# Side-chain replacements in a minibinder against a cat flea odorant-binding protein

The target was general odorant-binding protein 19d-like from the cat flea, Ctenocephalides felis, and the sequence used may represent one domain of it.

Target sequence: MKIFLVIGTLVALYSAAEAAKYTKEEAKEKLLQIGKDCAVETGASSDDIEKLLQKNIPDSKPGKCMINCVYKKLGVMKDGKYHPDAGIEVSAMVHEHDSELMEKVKKIATECDSEAKGEDECEIAAKAMECGVRMAKEHNLMDAIPI

The site was a largely helical surface on which nonpolar side chains lay among charged and polar ones. The binder was a 94-residue minibinder.

Starting binder sequence: DRRRDDDDDIDEELIQAIFDLRAALYDNDFDDEAVSALRSIIRLLDDNNDDDGNDSSSIRIIARIVRLIRSNPDLSDEIRELLREAIRILRRRQ

The two are predicted to dock like this:
């Protein structure tokens, strides 16, 4: 009985913490850590890292695979495919309170599905990022990107 | 004091330090001279990581980092600490 109450309390606390929304600054810190881990995992060069921080798409294989690594950790890439619903969910962790912004995010994520195709998952991820950044610029949404 | 015997771990630390330096440069508005010097150091760190990091090369890079810190008293504490960490990694890599 006493052990039962303690376990139930711990589960509720973990669940509430996992549901916590991110501020833009918290999201930036998490994304930078994911990016750093992925730079190590893929062997991305310093030039690849600079391009990605500037939101440009590297030409190199390691740089494109760094994008894929980040997207896999976010769930945007899974089983070699782009998943627009996961991208919408990630954006909502920061912006769910802004319904006008989220409608534009849904449009961008969905429209980029047609461009994010191919057999090489690193190329698919690079195409998804290229499309997403380009459409964010067209809609004046670059400030919504935490980095 | 634990020494790392695995060169992959040291290389990972150097890649992490390079990432942090580039991220800090992206977030900050330094004057052109400081930016140019910092980019030069990042390039040397990249080359050292690719060339097995021989002792002669590491010593020269450390000296240039020390000179940069001394020549730019207005560098942020964040950048100074990142450069000191790079020095620590290079010393362990010998």
């Amino acid at each position: 009985m006493k052990i039962f109450l303690v376990i139930g309390t711990l589960v509720a606390l973990y669940s509430a913490a996992e549901a916590a929304k991110y501020t833009k600054e918290e999201a930036k810190e998490k994304l930078l850590q994911i990016g750093k881990d992925c730079a190590v995992e893929t062997g991305a060069s310093s030039d690849d890292i600079e391009k990605l921080l500037q939101k440009n798409i590297p030409d190199s294989k390691p740089g494109k695979c760094m994008i894929n690594c980040v997207y896999k950790k976010l769930g945007v890439m899974k089983d070699g495919k782009y998943h627009p619903d996961a991208g919408i969910e990630v954006s909502a962790m920061v912006h769910e309170h802004d319904s006008e912004l989220m409608e534009k995010v849904k449009k961008i994520a969905t429209e980029c599905d047609s461009e994010a195709k191919g057999e090489d998952e690193c190329e698919i991820a690079a195409k998804a990022m290229e499309c997403g950044v380009r459409m964010a610029k067209e809609h004046n949404l670059m400030d919504a990107i935490p980095i | 004091d634990r020494r790392r015997d695995d060169d992959d771990d040291i290389d990972e630390e150097l890649i992490q330090a390079i990432f942090d330096l580039r991220a800090a440069l992206y977030d900050n508005d330094f004057d052109d001279e400081a930016v140019s010097a910092l980019r030069s150091i990042i390039r040397l760190l990249d080359d050292n990581n690719d060339d097995d990091g021989n002792d002669s090369s590491s010593i020269r890079i450390i000296a240039r980092i020390v000179r940069l810190i001394r020549s730019n008293p207005d560098l942020s504490d964040e950048i100074r600490e990142l450069l000191r960490e790079a020095i620590r990694i290079l010393r362990r890599r010998q």

Helix 1 of the binder ran across the site, from target V40 at one end, past L32, K36 and I49, to L53 and K28 at the other. Helix 2 met target S46 and E50. Each mutant was made from, and compared with, the best design up to that point, called the incumbent. All structures and binding changes were computed predictions rather than laboratory measurements.

## 1. F19Q

Computed binding went down sharply with F19Q. In helix 1 of the binder, F19 had rested against target L32, G35, K36 and I49, whereas the mutant could not be placed reliably on the target. Glutamine probably suited this patch poorly because it substituted a polar amide for a broad nonpolar ring.

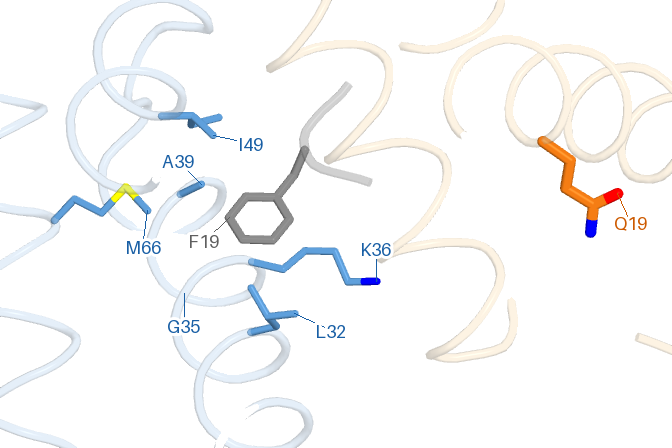
F19Q overlaid on the earlier design's pose, with the old side chain in gray, the new one in orange and target L32, G35, K36, A39, I49 and M66 in blue. In every panel, a dashed line is a polar contact in that particular model; the text goes by what most predictions agree on, which may be fewer bonds.

## 2. I18A

The replacement I18A was predicted to be strongly damaging. The neighboring helix 1 residue I18 had packed against target S46, and with alanine there the binding arrangement became uncertain. A lone methyl group may have been too short to fill that space, or to support the binder's own fold.

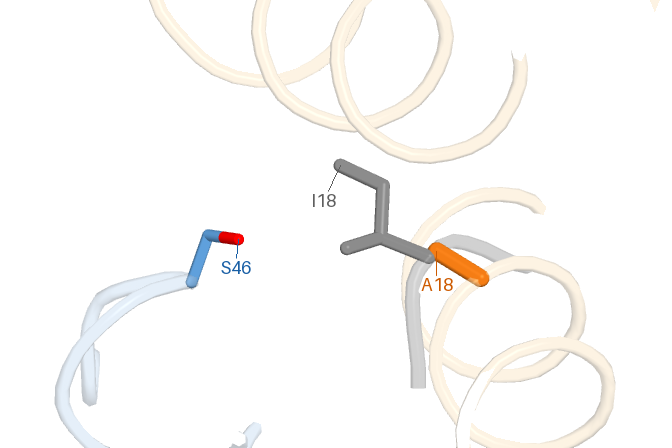
I18A shown with target S46.

## 3. Y26P

Y26P caused a large fall in computed binding. Farther along helix 1, Y26 had lain against target L53 and Q54 and made hydrogen bonds to K55 and the L53 backbone. No dependable complex emerged for the mutant. Proline removed the ring and, lacking a backbone NH, probably disturbed the helix too, so the two effects could not be separated.

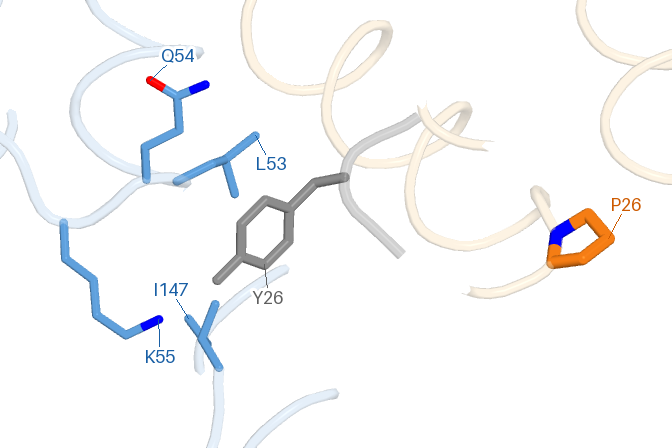
Y26P superimposed on the earlier pose, beside target L53, Q54, K55 and I147.

## 4. I15M

Although chemically conservative, I15M was predicted to be highly damaging. Binder I15, in helix 1, had fitted against target A39 and V40, but the mutant's position on the target was unresolved. Methionine is also hydrophobic, which suggested that the compact, branched shape of isoleucine mattered here.

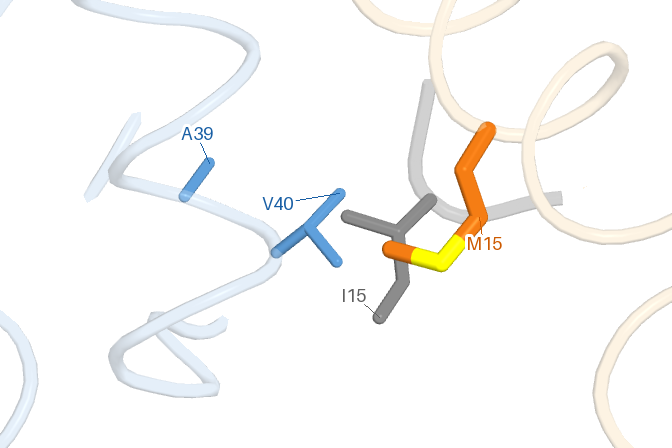
I15M with target A39 and V40.

## 5. D46S

With D46S, computed binding went down. Binder D46, in helix 2, had touched and hydrogen-bonded to the target's S46, and the mutant gave no trustworthy docking. Serine can form hydrogen bonds, but it probably lacked the reach and accepting strength of the aspartate carboxylate.

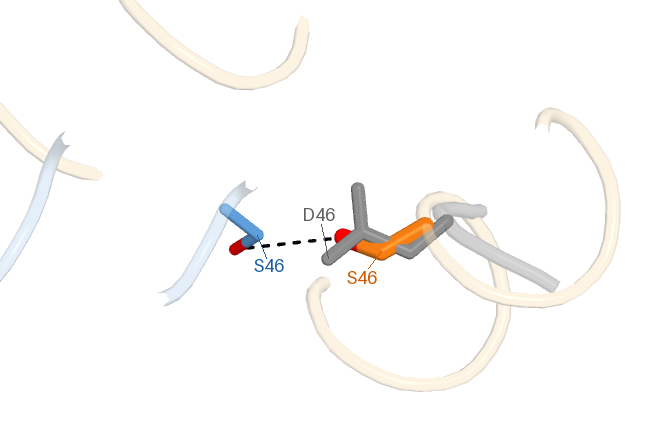
The binder replacement D46S beside the target's own S46.

## 6. Q16L

Q16L was predicted to be damaging. In helix 1, Q16 had lain along target K36, while the leucine mutant had no well-defined binding mode. A polar tip may have been a better neighbor for the charged lysine than a wholly nonpolar branch. The starting design remained the incumbent.

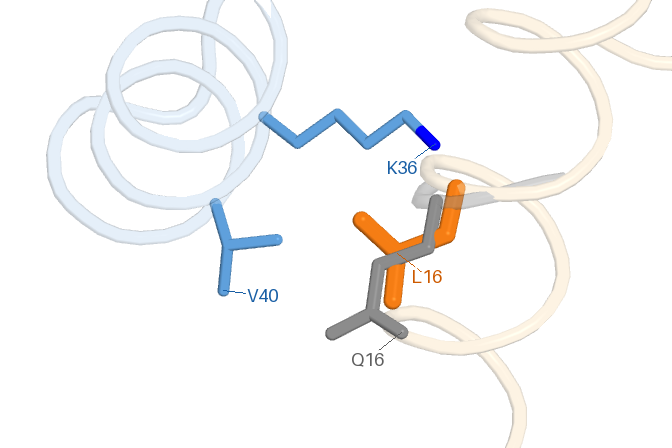
Q16L next to target K36 and V40.

## 7. Y26H

Computed binding went up with Y26H. The smaller ring still packed against target L53, although tyrosine's contact with Q54 and its hydrogen bonds to K55 and the L53 backbone were absent. Elsewhere, binder F19 gained contact with target M66, and binder R22 stopped packing against target S46.

Histidine may have let helix 1 settle slightly differently while preserving a ring on L53 and an ordinary helical backbone, neither of which proline had offered. The mutant became the incumbent, and Y26H was carried forward.

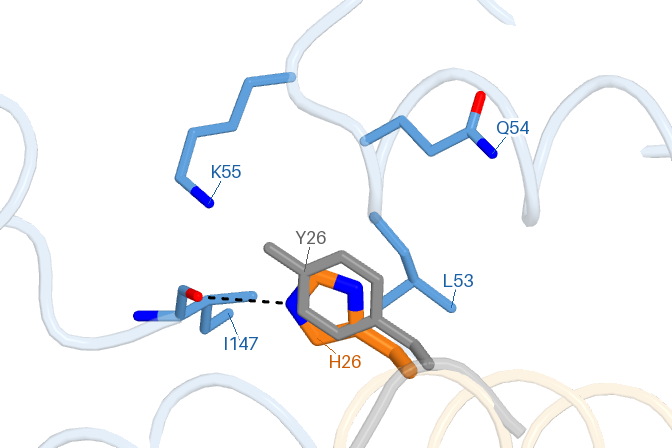
Y26H among target L53, Q54, K55 and I147.

## 8. D27E

D27E was predicted to be tolerated, with little change either way. Binder D27, in helix 1, had formed a salt bridge with target K28. The longer glutamate kept that bridge and also packed against the lysine, but the addition was apparently too modest to matter. The incumbent kept D27.

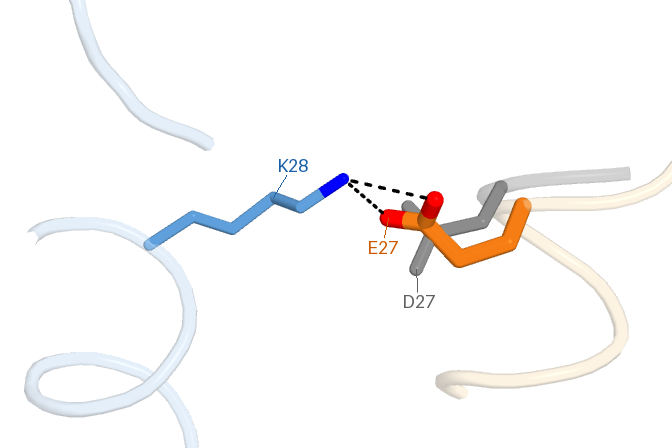
D27E with target K28.

## 9. A23G

A steep drop in computed binding followed A23G. Binder A23 had only grazed target L32 and L53, yet the mutant could not be docked with any certainty. Such light contact did not readily explain the loss. Glycine's flexibility may have destabilized helix 1, and removing the methyl group may have left a gap beside the leucines.

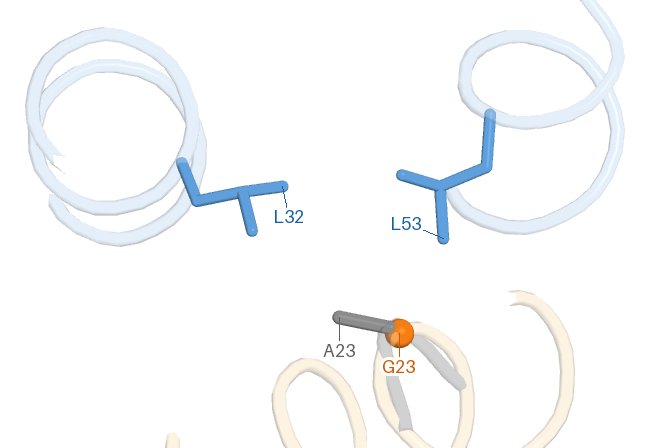
A23G mapped onto the earlier pose, near target L32 and L53.

## 10. E12Y

For E12Y, computed binding went down. Position 12, near the start of binder helix 1, packed against target V40 whether it held glutamate or tyrosine. The aromatic ring found no new partner, and the contacts did not explain the decline.

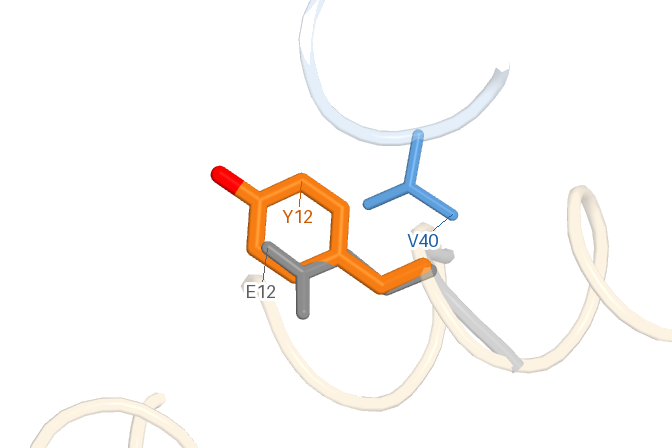
E12Y beside target V40.

## 11. F19I

The replacement F19I was predicted to be severely damaging. In the incumbent, binder F19 covered target L32, G35, K36, I49 and M66, and with isoleucine no reliable complex was obtained. Together with the glutamine result, this suggested that hydrophobicity alone was insufficient. The patch seemed to need the reach and flat face of the ring, which could lie close over G35, a residue with no side chain.

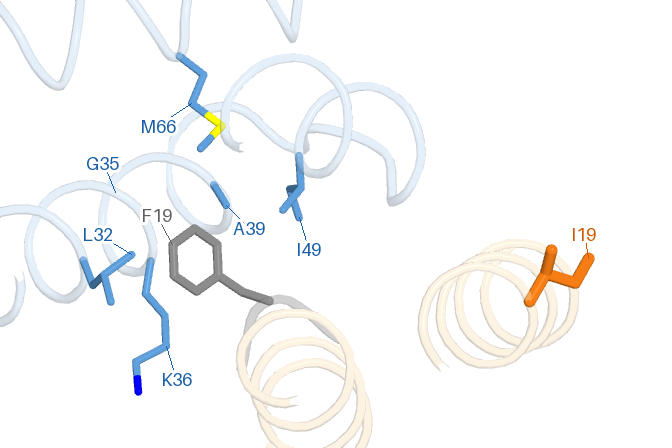
F19I overlaid on the earlier pose, with target L32, G35, K36, A39, I49 and M66.

## 12. R22I

Computed binding was essentially unchanged by R22I. In helix 1, R22 had formed salt bridges with target D47 and E50, hydrogen-bonded to S46 and packed against I49 and E50. Isoleucine gave up the polar interactions and lay against target S46, I49, E50 and L53.

Binder R64 gained a salt bridge with target D47, while binder R39 lost its bridge to target E50. Binder D46 lost its packing and backbone hydrogen bond with target S46. These changes may have balanced out, and arginine's charge appeared dispensable at position 22. The replacement was not retained.

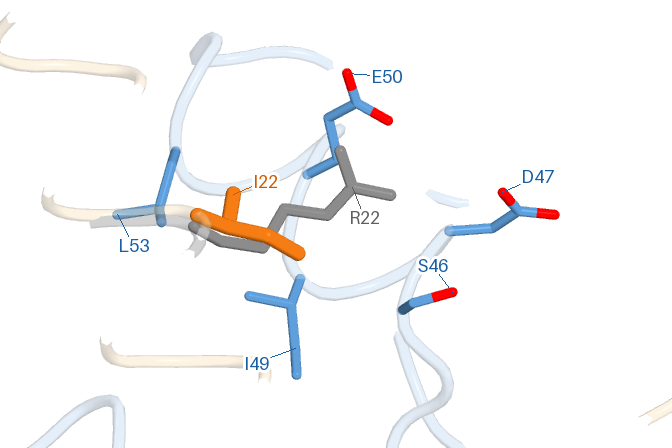
R22I with target S46, D47, I49, E50 and L53.

## 13. I42P

I42P sent computed binding far down. Binder I42, in helix 2, had made only glancing contact with target S46, and the mutant's placement was uncertain. The likelier cause was structural, since proline could have distorted the helix that presented binder R39 and D46 to the target.

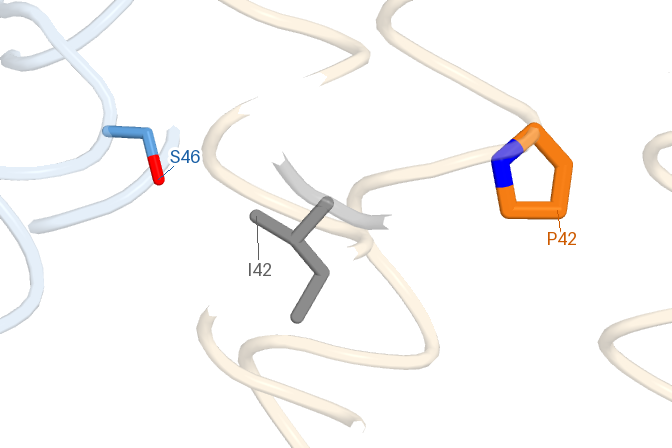
I42P superimposed on the earlier pose, near target S46.

## 14. D27Y

D27Y was predicted to be strongly advantageous. The salt bridge from binder position 27 to target K28 was lost, and tyrosine instead packed against K28 and L32. Binder H26 also came into contact with target Q54, and binder R22 regained its packing and backbone hydrogen bond with target S46.

Lysine has a long hydrocarbon stem, which together with leucine can offer a good surface for an aromatic ring. Glutamate had reached K28 without a predicted benefit, so broader nonpolar coverage extending to L32 was a plausible source of the gain. This mutant, carrying Y26H and D27Y, became the incumbent.

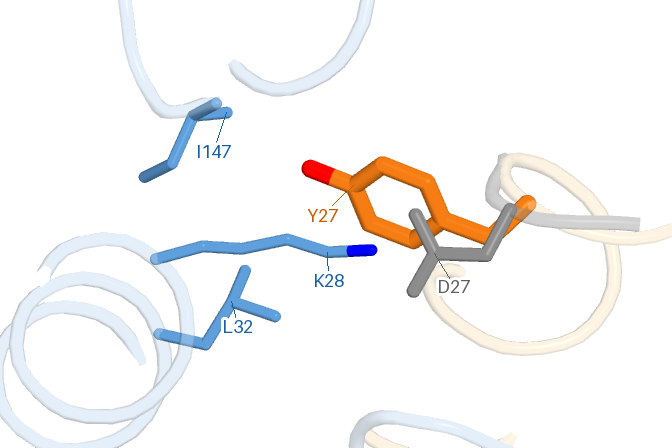
D27Y with target K28, L32 and I147.

## 15. R22E

Computed binding went up with the charge reversal R22E. Glutamate kept the packing against target I49 and E50 but lost arginine's contacts with S46 and its salt bridges with D47 and E50. It also placed a negative charge close to target E50, which would ordinarily be unfavorable. Binder R39, in helix 2, newly packed against E50.

The contacts did not fully explain the gain, although R39 may have offset the repulsion. Arginine, isoleucine and glutamate all packed against I49 and E50, suggesting that this contact mattered more than a positive charge. R22E joined the earlier two replacements in the new incumbent.

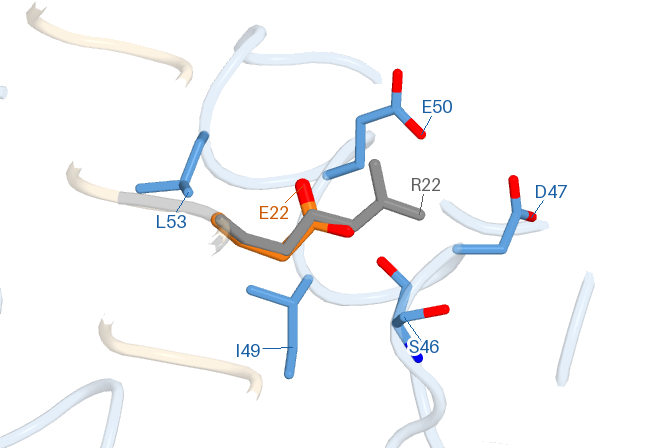
R22E among target S46, D47, I49, E50 and L53.

## 16. F19G

F19G was predicted to be very damaging. Glycine removed the binder side chain that had covered target L32, G35, K36, I49 and M66, and no convincing bound arrangement remained. It may also have loosened helix 1, but the similar results with glutamine and isoleucine pointed to loss of the ring as the common cause.

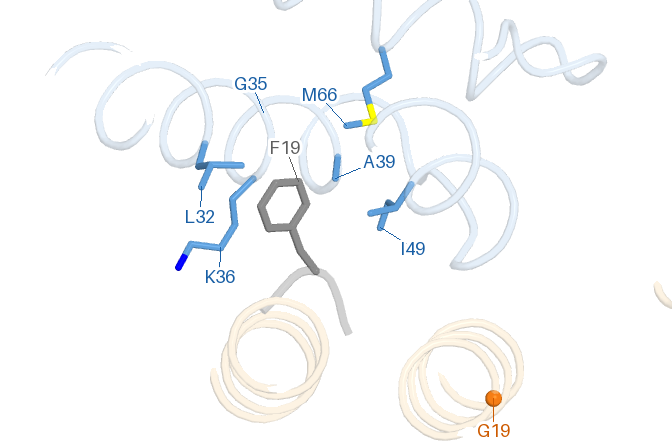
F19G mapped onto the earlier pose, with target L32, G35, K36, A39, I49 and M66.

## 17. Q16E

Q16E left computed binding about level. Binder Q16 lay against target K36 and V40 in the incumbent, and glutamate did the same without forming a salt bridge to the lysine. Given the earlier decline with leucine, the position seemed to prefer a long side chain with a polar tip, whether charged or neutral. Q16 was kept.

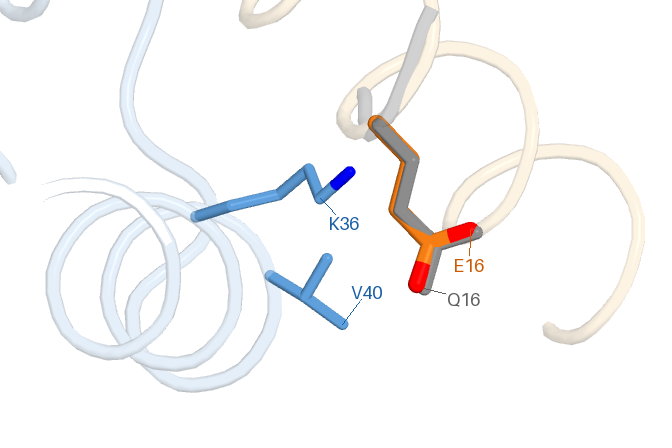
Q16E next to target K36 and V40.

## 18. A63Q

The replacement A63Q was predicted to be tolerated. Position 63, in binder helix 3, had no persistent contact with the target as either alanine or glutamine, which probably accounted for the lack of effect. The incumbent stood.

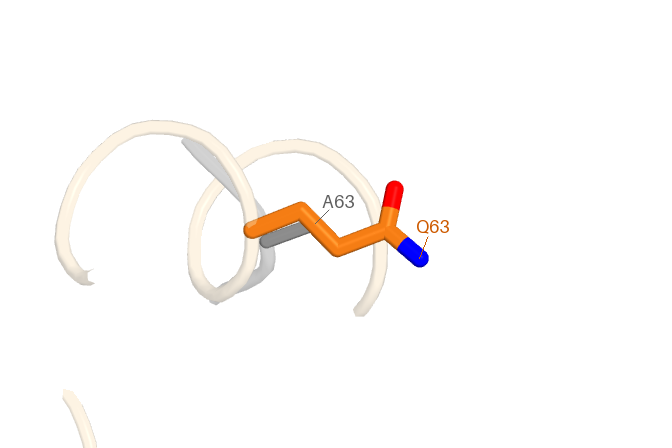
A63Q, with no target residue near enough to be drawn.

## The final design and the target's preferences

The best design was mutant 15, which carried R22E, Y26H and D27Y. Its computed binding was far above that of the starting design, and its interface was modelled with confidence. In that model, binder H26 hydrogen-bonded to the backbone of target L53, and binder Y27 to the backbone of target I147.

Final binder sequence: DRRRDDDDDIDEELIQAIFDLEAALHYNDFDDEAVSALRSIIRLLDDNNDDDGNDSSSIRIIARIVRLIRSNPDLSDEIRELLREAIRILRRRQ

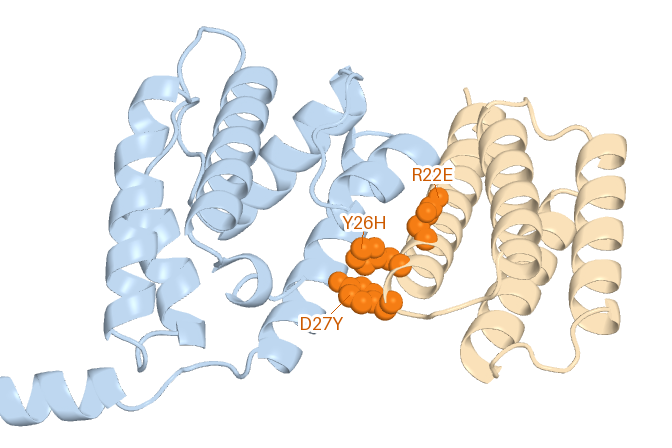
The whole final complex, with the target in pale blue, the binder in pale orange and the side chains that differ from the start as orange spheres.

The predictions favored an intact helix 1 with closely fitted nonpolar side chains: phenylalanine at binder position 19 over the target patch of L32, G35, K36, I49 and M66, and isoleucines at 15, against A39 and V40, and at 18, against S46. Farther along, they favored alanine over glycine at 23, histidine at 26 against target L53, and tyrosine at 27 across target K28 and L32.

Around this core, the predictions favored glutamine or glutamate at binder position 16 and aspartate at 46 to hydrogen-bond with target S46. Glutamate was the best residue tried at 22, with binder R39 paired to target E50. Binder D20 and R39 formed salt bridges with target K36 and E50 but were never varied, and the bridges from positions 22 and 27 proved expendable.

The changes to avoid, on these predictions, were proline or glycine in the contacting helices, removal of the ring at 19, reshaping or shortening the isoleucines at 15 and 18, tyrosine at 12, leucine at 16 and serine at 46.